# A nanobody against the tail and helices of YhaV

A phenylalanine closes the chain of the Planktothrix toxin YhaV as modelled here, at the end of a short acidic tail. That tail and the neighbouring helices form the site for this nanobody.

Target: MNFLLCNGCKIYFHPAFLGYYNELVSRVKKLESKRNPDEFAKHPEVKLLKSLIRLITEIIPADPTATYFQLHGDLSNYKRVKKMGLEKRHRLFFKYNEDEKEIVILWLGFPRKQGDKKDCYTVFTKMVESGKFPDSFKELVEDSSIGNFEEF

Starting nanobody: QVQLQESGGGLVQAGGSLRLSCTASGRTFLLYTMGWFRQAPGKEREFVATVRAITDGTDYADSVKGRFTISRDNAKNTVYLQMNSLKPEDTAVYYCAASRRLVRRDLSSFDYWGQGTQVTVSS

This is the structural model for those sequences.
Amino acid sequence: MNFLLCNGCKIYFHPAFLGYYNELVSRVKKLESKRNPDEFAKHPEVKLLKSLIRLITEIIPADPTATYFQLHGDLSNYKRVKKMGLEKRHRLFFKYNEDEKEIVILWLGFPRKQGDKKDCYTVFTKMVESGKFPDSFKELVEDSSIGNFEEF
Amino acid sequence: QVQLQESGGGLVQAGGSLRLSCTASGRTFLLYTMGWFRQAPGKEREFVATVRAITDGTDYADSVKGRFTISRDNAKNTVYLQMNSLKPEDTAVYYCAASRRLVRRDLSSFDYWGQGTQVTVSS
């Protein structure tokens, strides 16, 4: 119950991600109650939820060390997903500890407003610099949980 | 809450095909992981197939891979199990099951169950 197990990887969720995820799920549940099944399945927020679940449970744990997840420079200790079902400006940030096969899903970055000039890498860098994510992987896991990720 | 009703069971010769259906009542069908389990006389209920909530990802028991296909029809609130190349060892009561979780293969992950439909495969 402390983690989600996928492809031998233990998966945890930082509160920065879980907060957004829980709100998304809540909105999807409201959409389900108001729309027929076909309209529901086509809704952008349902598609986003589908993409997030697939990324977290299938794509990332299949090869967490894949080069297309890697970041460079000041963010080299972190990874992210772009594309793969996400909208063009969305990035799903995570961290991986290969020794323990642990994944922490950190944050879904995207522009909050039309015309927002700050990209998600700038925002994520500020999160890292402010200490939002502990440098120690053990502490990062301790700050994280499975939450209600598996329940709708 | 959801109520599940299976149909499509029957007697079929080995090598034949059969399609099971399970209709779910209620408006929340797409947020359910749907599954099929089966139980032969004197044996434990065992996992057959699932289609995952939201993503529609599928999973199959090794004994049925390549022969059975689970699918979902949103317009009819129905999940299907297409069973091809049937063998006598596929003879069992087949149960439809549902969960509001991203579930795995275990029975305890499923909260709602149908009454079952008999499938008998003759030699």

The structures are computed, and every statement about binding rests on a prediction of the interface, with nothing measured. Numbering is sequential along each chain, without an antibody scheme.

At the start, the binder's CDR1 lies against target E32, P37 and F40, CDR2 follows the helix running from L49 to E58, and CDR3 hydrogen-bonds to the tail's backbone. All three loops reach the terminal phenylalanine, F152. Each step edits the best design so far, the incumbent.

## CDR2 and the target's tail

Step 1, R52L in CDR2, is predicted to improve binding and becomes the incumbent. The arginine hydrogen-bonds to target T57 and forms a salt bridge with E58, whereas leucine holds no steady contact. The contacts do not explain the gain, though confining a long, charged side chain may cost more than its bonds repay.

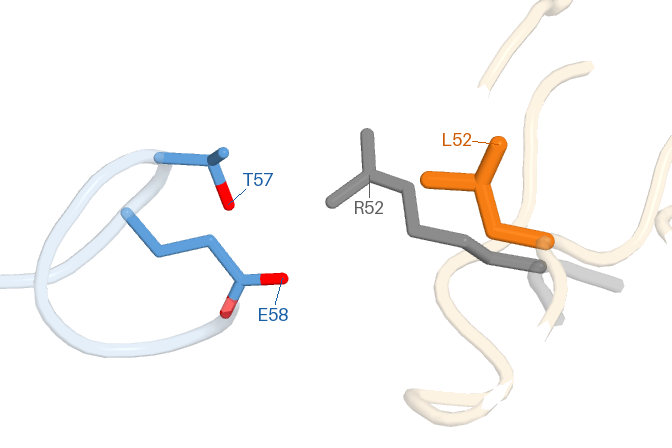
R52L near target T57 and E58, with the old side chain gray, the new one orange and the target's residues blue. Dashes in these pictures mark polar contacts in a single prediction; only those that persist from model to model count as bonds in the text.

Step 2, L102F in CDR3, comes out behind in the prediction. Both residues pack against target I53 and E150 and keep the backbone bond to E150, but phenylalanine gives up F152 for T57. The ring perhaps fits poorly beside the tail.

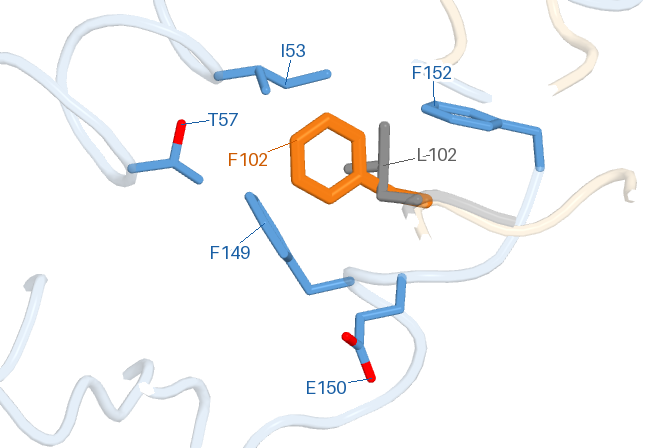
L102F with target I53, T57, F149, E150 and F152.

Step 3 pairs A53I in CDR2 with L102I in CDR3 and is predicted to stabilize the complex, so both are kept. Binder position 53 loses its packing on target F152, while I102 retains the leucine's contacts and adds F149. A better fit against the tail's aromatic rings is plausible, but neither edit is tested alone.

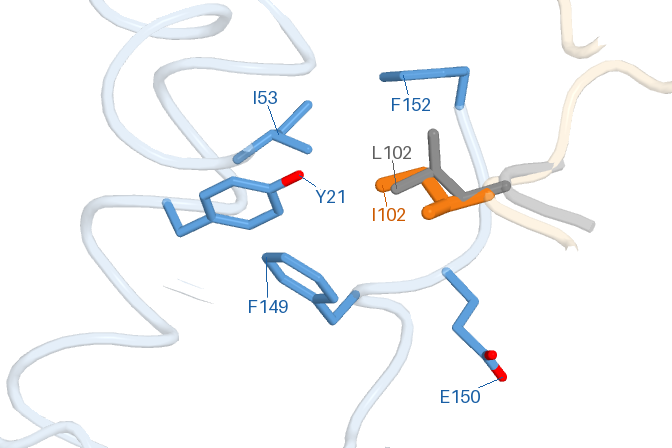
L102I with target Y21, I53, F149, E150 and F152.

## The helix face and CDR3

With step 4, I54Y in CDR2, predicted binding is far weaker. The isoleucine packs against target L49 and K50, and the tyrosine variant cannot be placed reliably. A large ring probably finds no room against this helix.

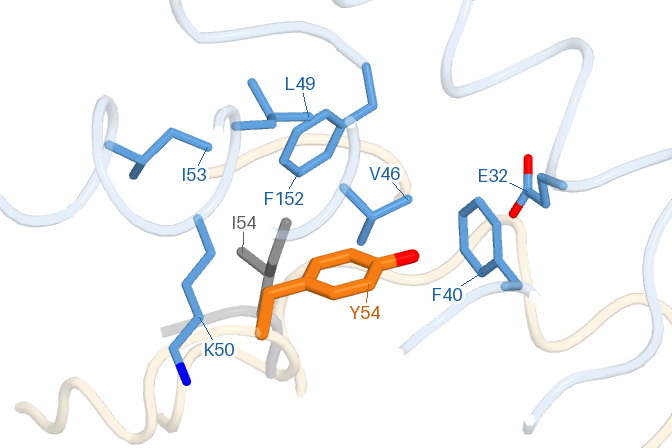
I54Y laid onto the earlier pose, with target E32, F40, V46, L49, K50, I53 and F152.

Step 5, D106E in CDR3, leaves predicted binding essentially unchanged, and the incumbent stays. Neither acid makes lasting contact with the target, so the extra methylene has little to affect.

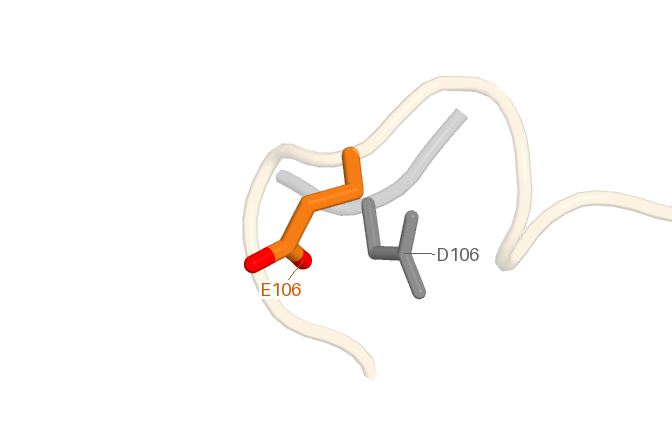
D106E, with no target residue close enough to draw.

Step 6, V103M in CDR3, comes out ahead in the prediction and is carried forward. Valine has no steady partner, but the longer, flexible methionine reaches target L4 on a strand and T57 on the helix, which likely accounts for the gain. Elsewhere, binder L31 picks up target K29 and binder R104 forms a salt bridge with E150, while binder I102 lets go of target I53.

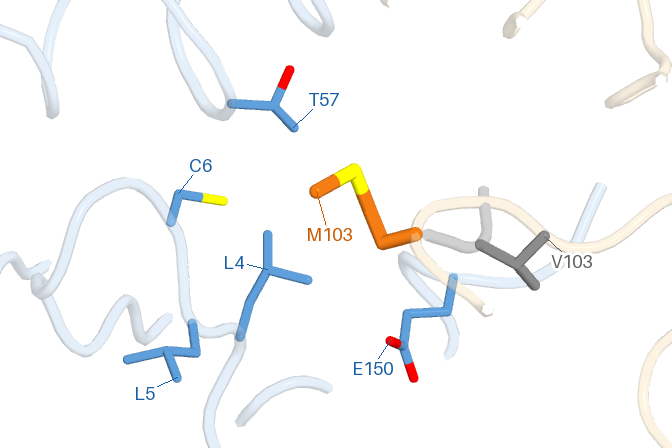
V103M with target L4, L5, C6, T57 and E150.

## The edges of CDR2 and CDR3

Step 7, L52I/G57A in CDR2, is predicted to impair binding. Binder L52 grazes target I53 and F152, binder G57 grazes E58, and neither replacement keeps a steady contact. Branching near the backbone or the loss of glycine's flexibility could be responsible, but the pair cannot be separated.

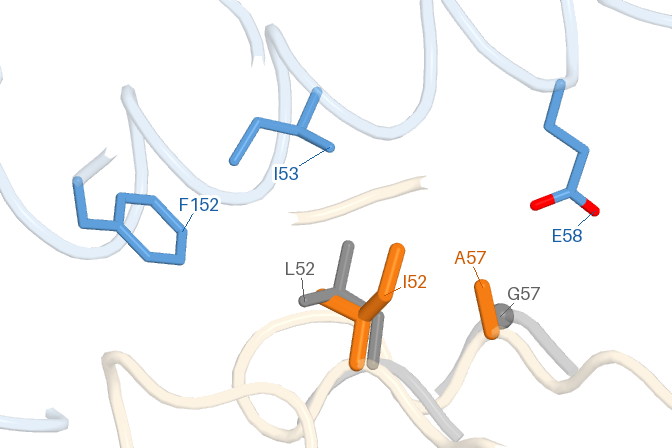
L52I/G57A with target I53, E58 and F152.

Step 8, L52Y, falls far behind in the prediction. Tyrosine loses the leucine's light touch on target I53 and F152 and gains nothing. So small a change in contacts hardly explains the drop, and the ring may instead disturb the loop.

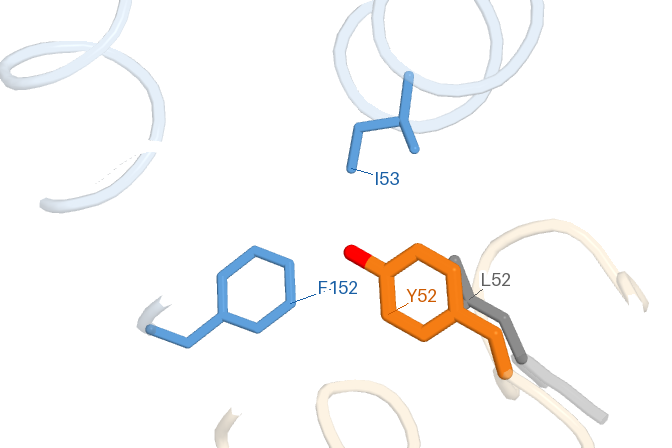
L52Y with target I53 and F152.

Step 9, R101L/R104G in CDR3, is predicted to destabilize the complex severely. In the incumbent, R101 brushes target E150 and E151, and R104 forms a salt bridge with E150. The variant has no dependable pose. Removing positive charge beside an acidic tail is a likely cause, although the glycine might also loosen the loop.

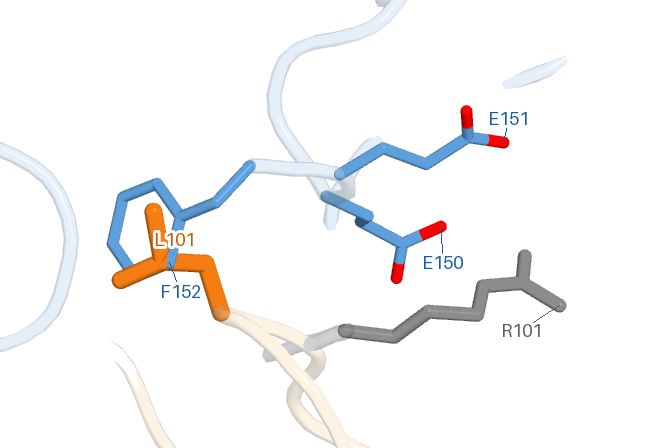
R101L laid onto the earlier pose, with target E150, E151 and F152.

## Along the helices

Predicted binding is weaker after step 10, L30I/I54V. In CDR1, position 30 keeps target F40 but trades A41 for P37. In CDR2, valine only skims V46, K50, I53 and F152 of the target, where isoleucine packs on L49 and K50. Valine may be too short, but either edit could contribute.

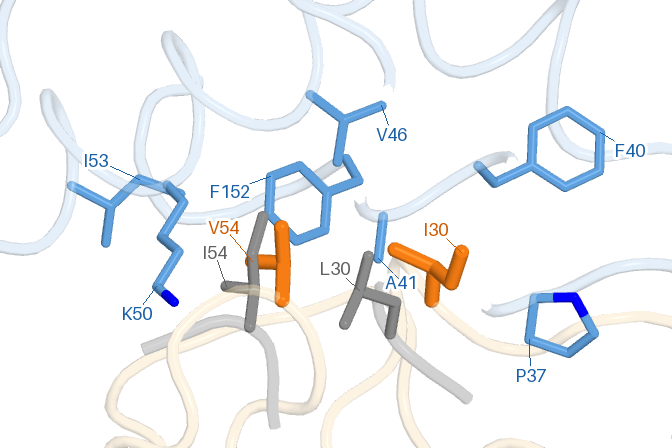
L30I/I54V with target P37, F40, A41, V46, K50, I53 and F152.

Step 11, I54Y/G57Y in CDR2, is predicted to impair binding sharply. The original residues pack on target L49 and K50 and brush E58, respectively, while the variant finds no convincing placement. I54Y alone already has that effect, so this says little about binder position 57.

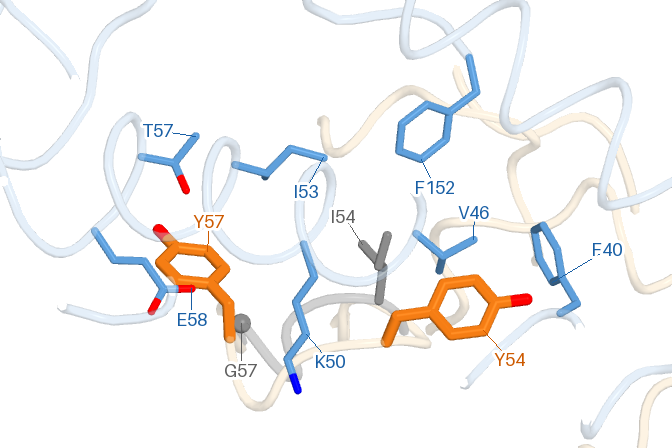
I54Y/G57Y laid onto the earlier pose, with target F40, V46, K50, I53, T57, E58 and F152.

Step 12, R100H in CDR3, is predicted to destabilize the complex. The backbone bond to target F152 survives, but the salt bridge to helical E32 goes. Histidine, shorter and mostly neutral, seems unable to tie helix and tail together as arginine does.

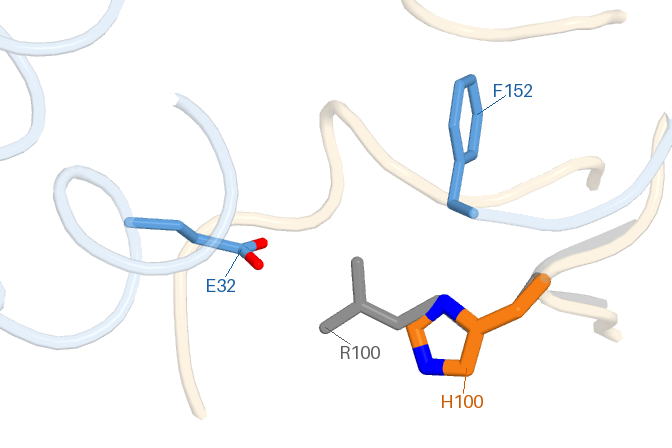
R100H with target E32 and F152.

Step 13, T55A in CDR2, also comes out behind in the prediction. Threonine packs on target K50, I53 and R54, and alanine no longer reaches K50. Binder I54 gains F152 and binder D56 gains a salt bridge to K50, apparently without making up for the smaller side chain.

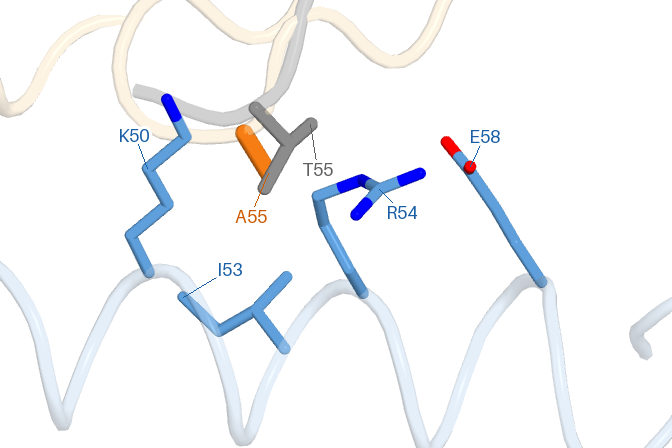
T55A with target K50, I53, R54 and E58.

Step 14, L52R, restores the starting residue and makes predicted binding much weaker. The salt bridge to target E58 returns in place of leucine's glancing contacts, and binder I54 gains target I53. As in step 1, the prediction favors leucine for reasons the contacts do not reveal.

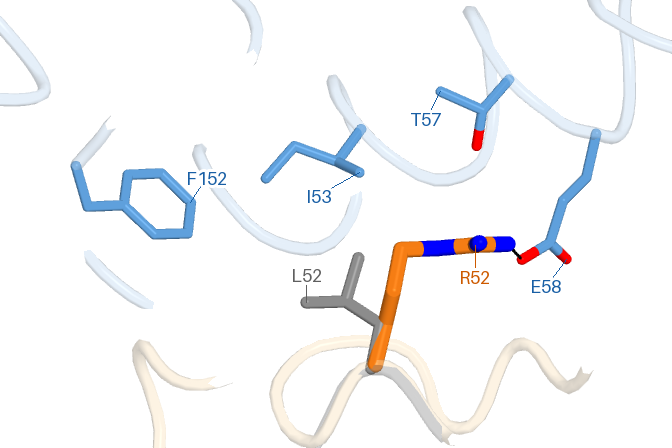
L52R with target I53, T57, E58 and F152.

## Around the terminal phenylalanine

Step 15, L31V in CDR1, is predicted to impair binding heavily. Leucine nestles among target V28, K29, E32, F40 and F152, whereas the valine variant yields no trustworthy pose. The shorter side chain probably cannot fill the hollow where helices and tail meet.

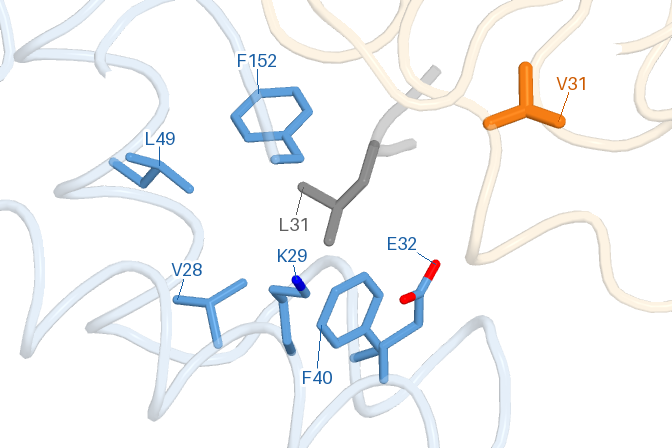
L31V laid onto the earlier pose, with target V28, K29, E32, F40, L49 and F152.

Step 16, I102Q in CDR3, trails the incumbent in the prediction. Glutamine keeps the packing on target F149, E150 and F152 and the backbone bond to E150, and it adds hydrogen bonds to Y21 and the backbone of F149. These may not repay the cost of taking an amide out of water.

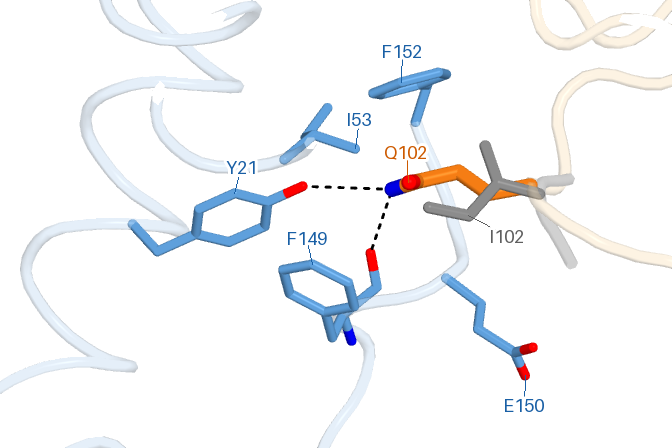
I102Q with target Y21, I53, F149, E150 and F152.

For step 17, R100I/I102H in CDR3, predicted binding is far weaker. I100 keeps the backbone bond to target F152 but loses the E32 salt bridge. H102 preserves its tail contacts and adds a hydrogen bond to the backbone of F149. Both changes echo earlier setbacks, and their shares are unknown.

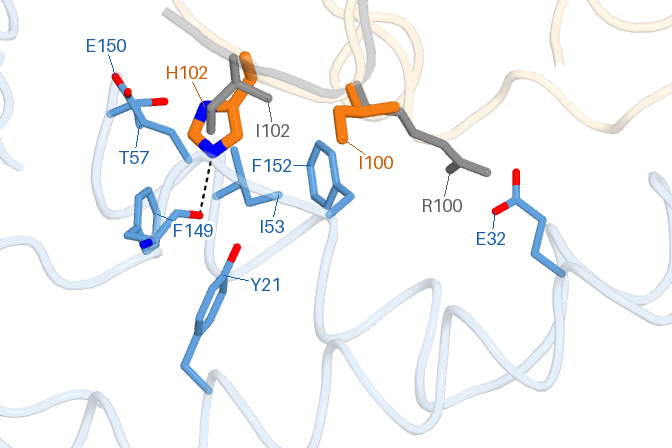
R100I/I102H with target Y21, E32, I53, T57, F149, E150 and F152.

Step 18, L31S/R100L in CDR1 and CDR3, is predicted to destabilize the complex greatly. Serine retains only target F152, while L100 loses both the salt bridge and the backbone bond and merely brushes the tail. The pose shifts: binder L30 leaves target A41 and M103 leaves L4, though I54 gains target I53. Weakening both links between helices and tail plausibly lets the nanobody slide.

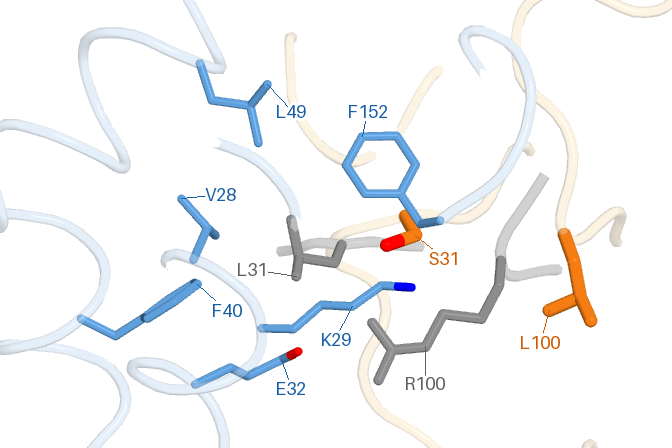
L31S/R100L with target V28, K29, E32, F40, L49 and F152.

## The whole interface

The best design is the incumbent from step 6, carrying R52L/A53I/L102I/V103M. Its interface is modelled with confidence, and its predicted binding is far stronger than that of the starting nanobody.

Final nanobody: QVQLQESGGGLVQAGGSLRLSCTASGRTFLLYTMGWFRQAPGKEREFVATVLIITDGTDYADSVKGRFTISRDNAKNTVYLQMNSLKPEDTAVYYCAASRRIMRRDLSSFDYWGQGTQVTVSS

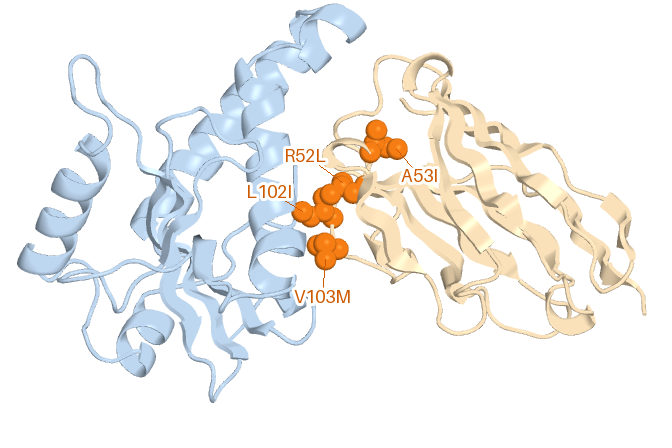
The final complex, with the target pale blue, the binder pale orange and side chains that differ from the start as orange spheres.

The predictions favor a binder that holds YhaV's tail and helices together, mainly through well-fitted aliphatic side chains. Binder position 31 wants leucine between target F40 and F152, with L30 alongside on F40 and A41. Binder I54 and T55 suit the helix around target K50. Position 102 favors an aliphatic residue against the tail, isoleucine in the best design, and methionine at 103 extends the contact to target L4 and T57.

Positive charge is favored in CDR3, where R100 pairs with target E32 and R104 with E150, alongside backbone bonds from positions 100 and 102 to the tail. At binder position 52, leucine is preferred even though arginine offers a salt bridge.

The predictions argue against aromatic rings at binder positions 52, 54 and 102, smaller side chains at 31 and 55, polar ones at 102, and stripping CDR3 of its arginines. Extra hydrogen bonds alone do not make a design better at this site.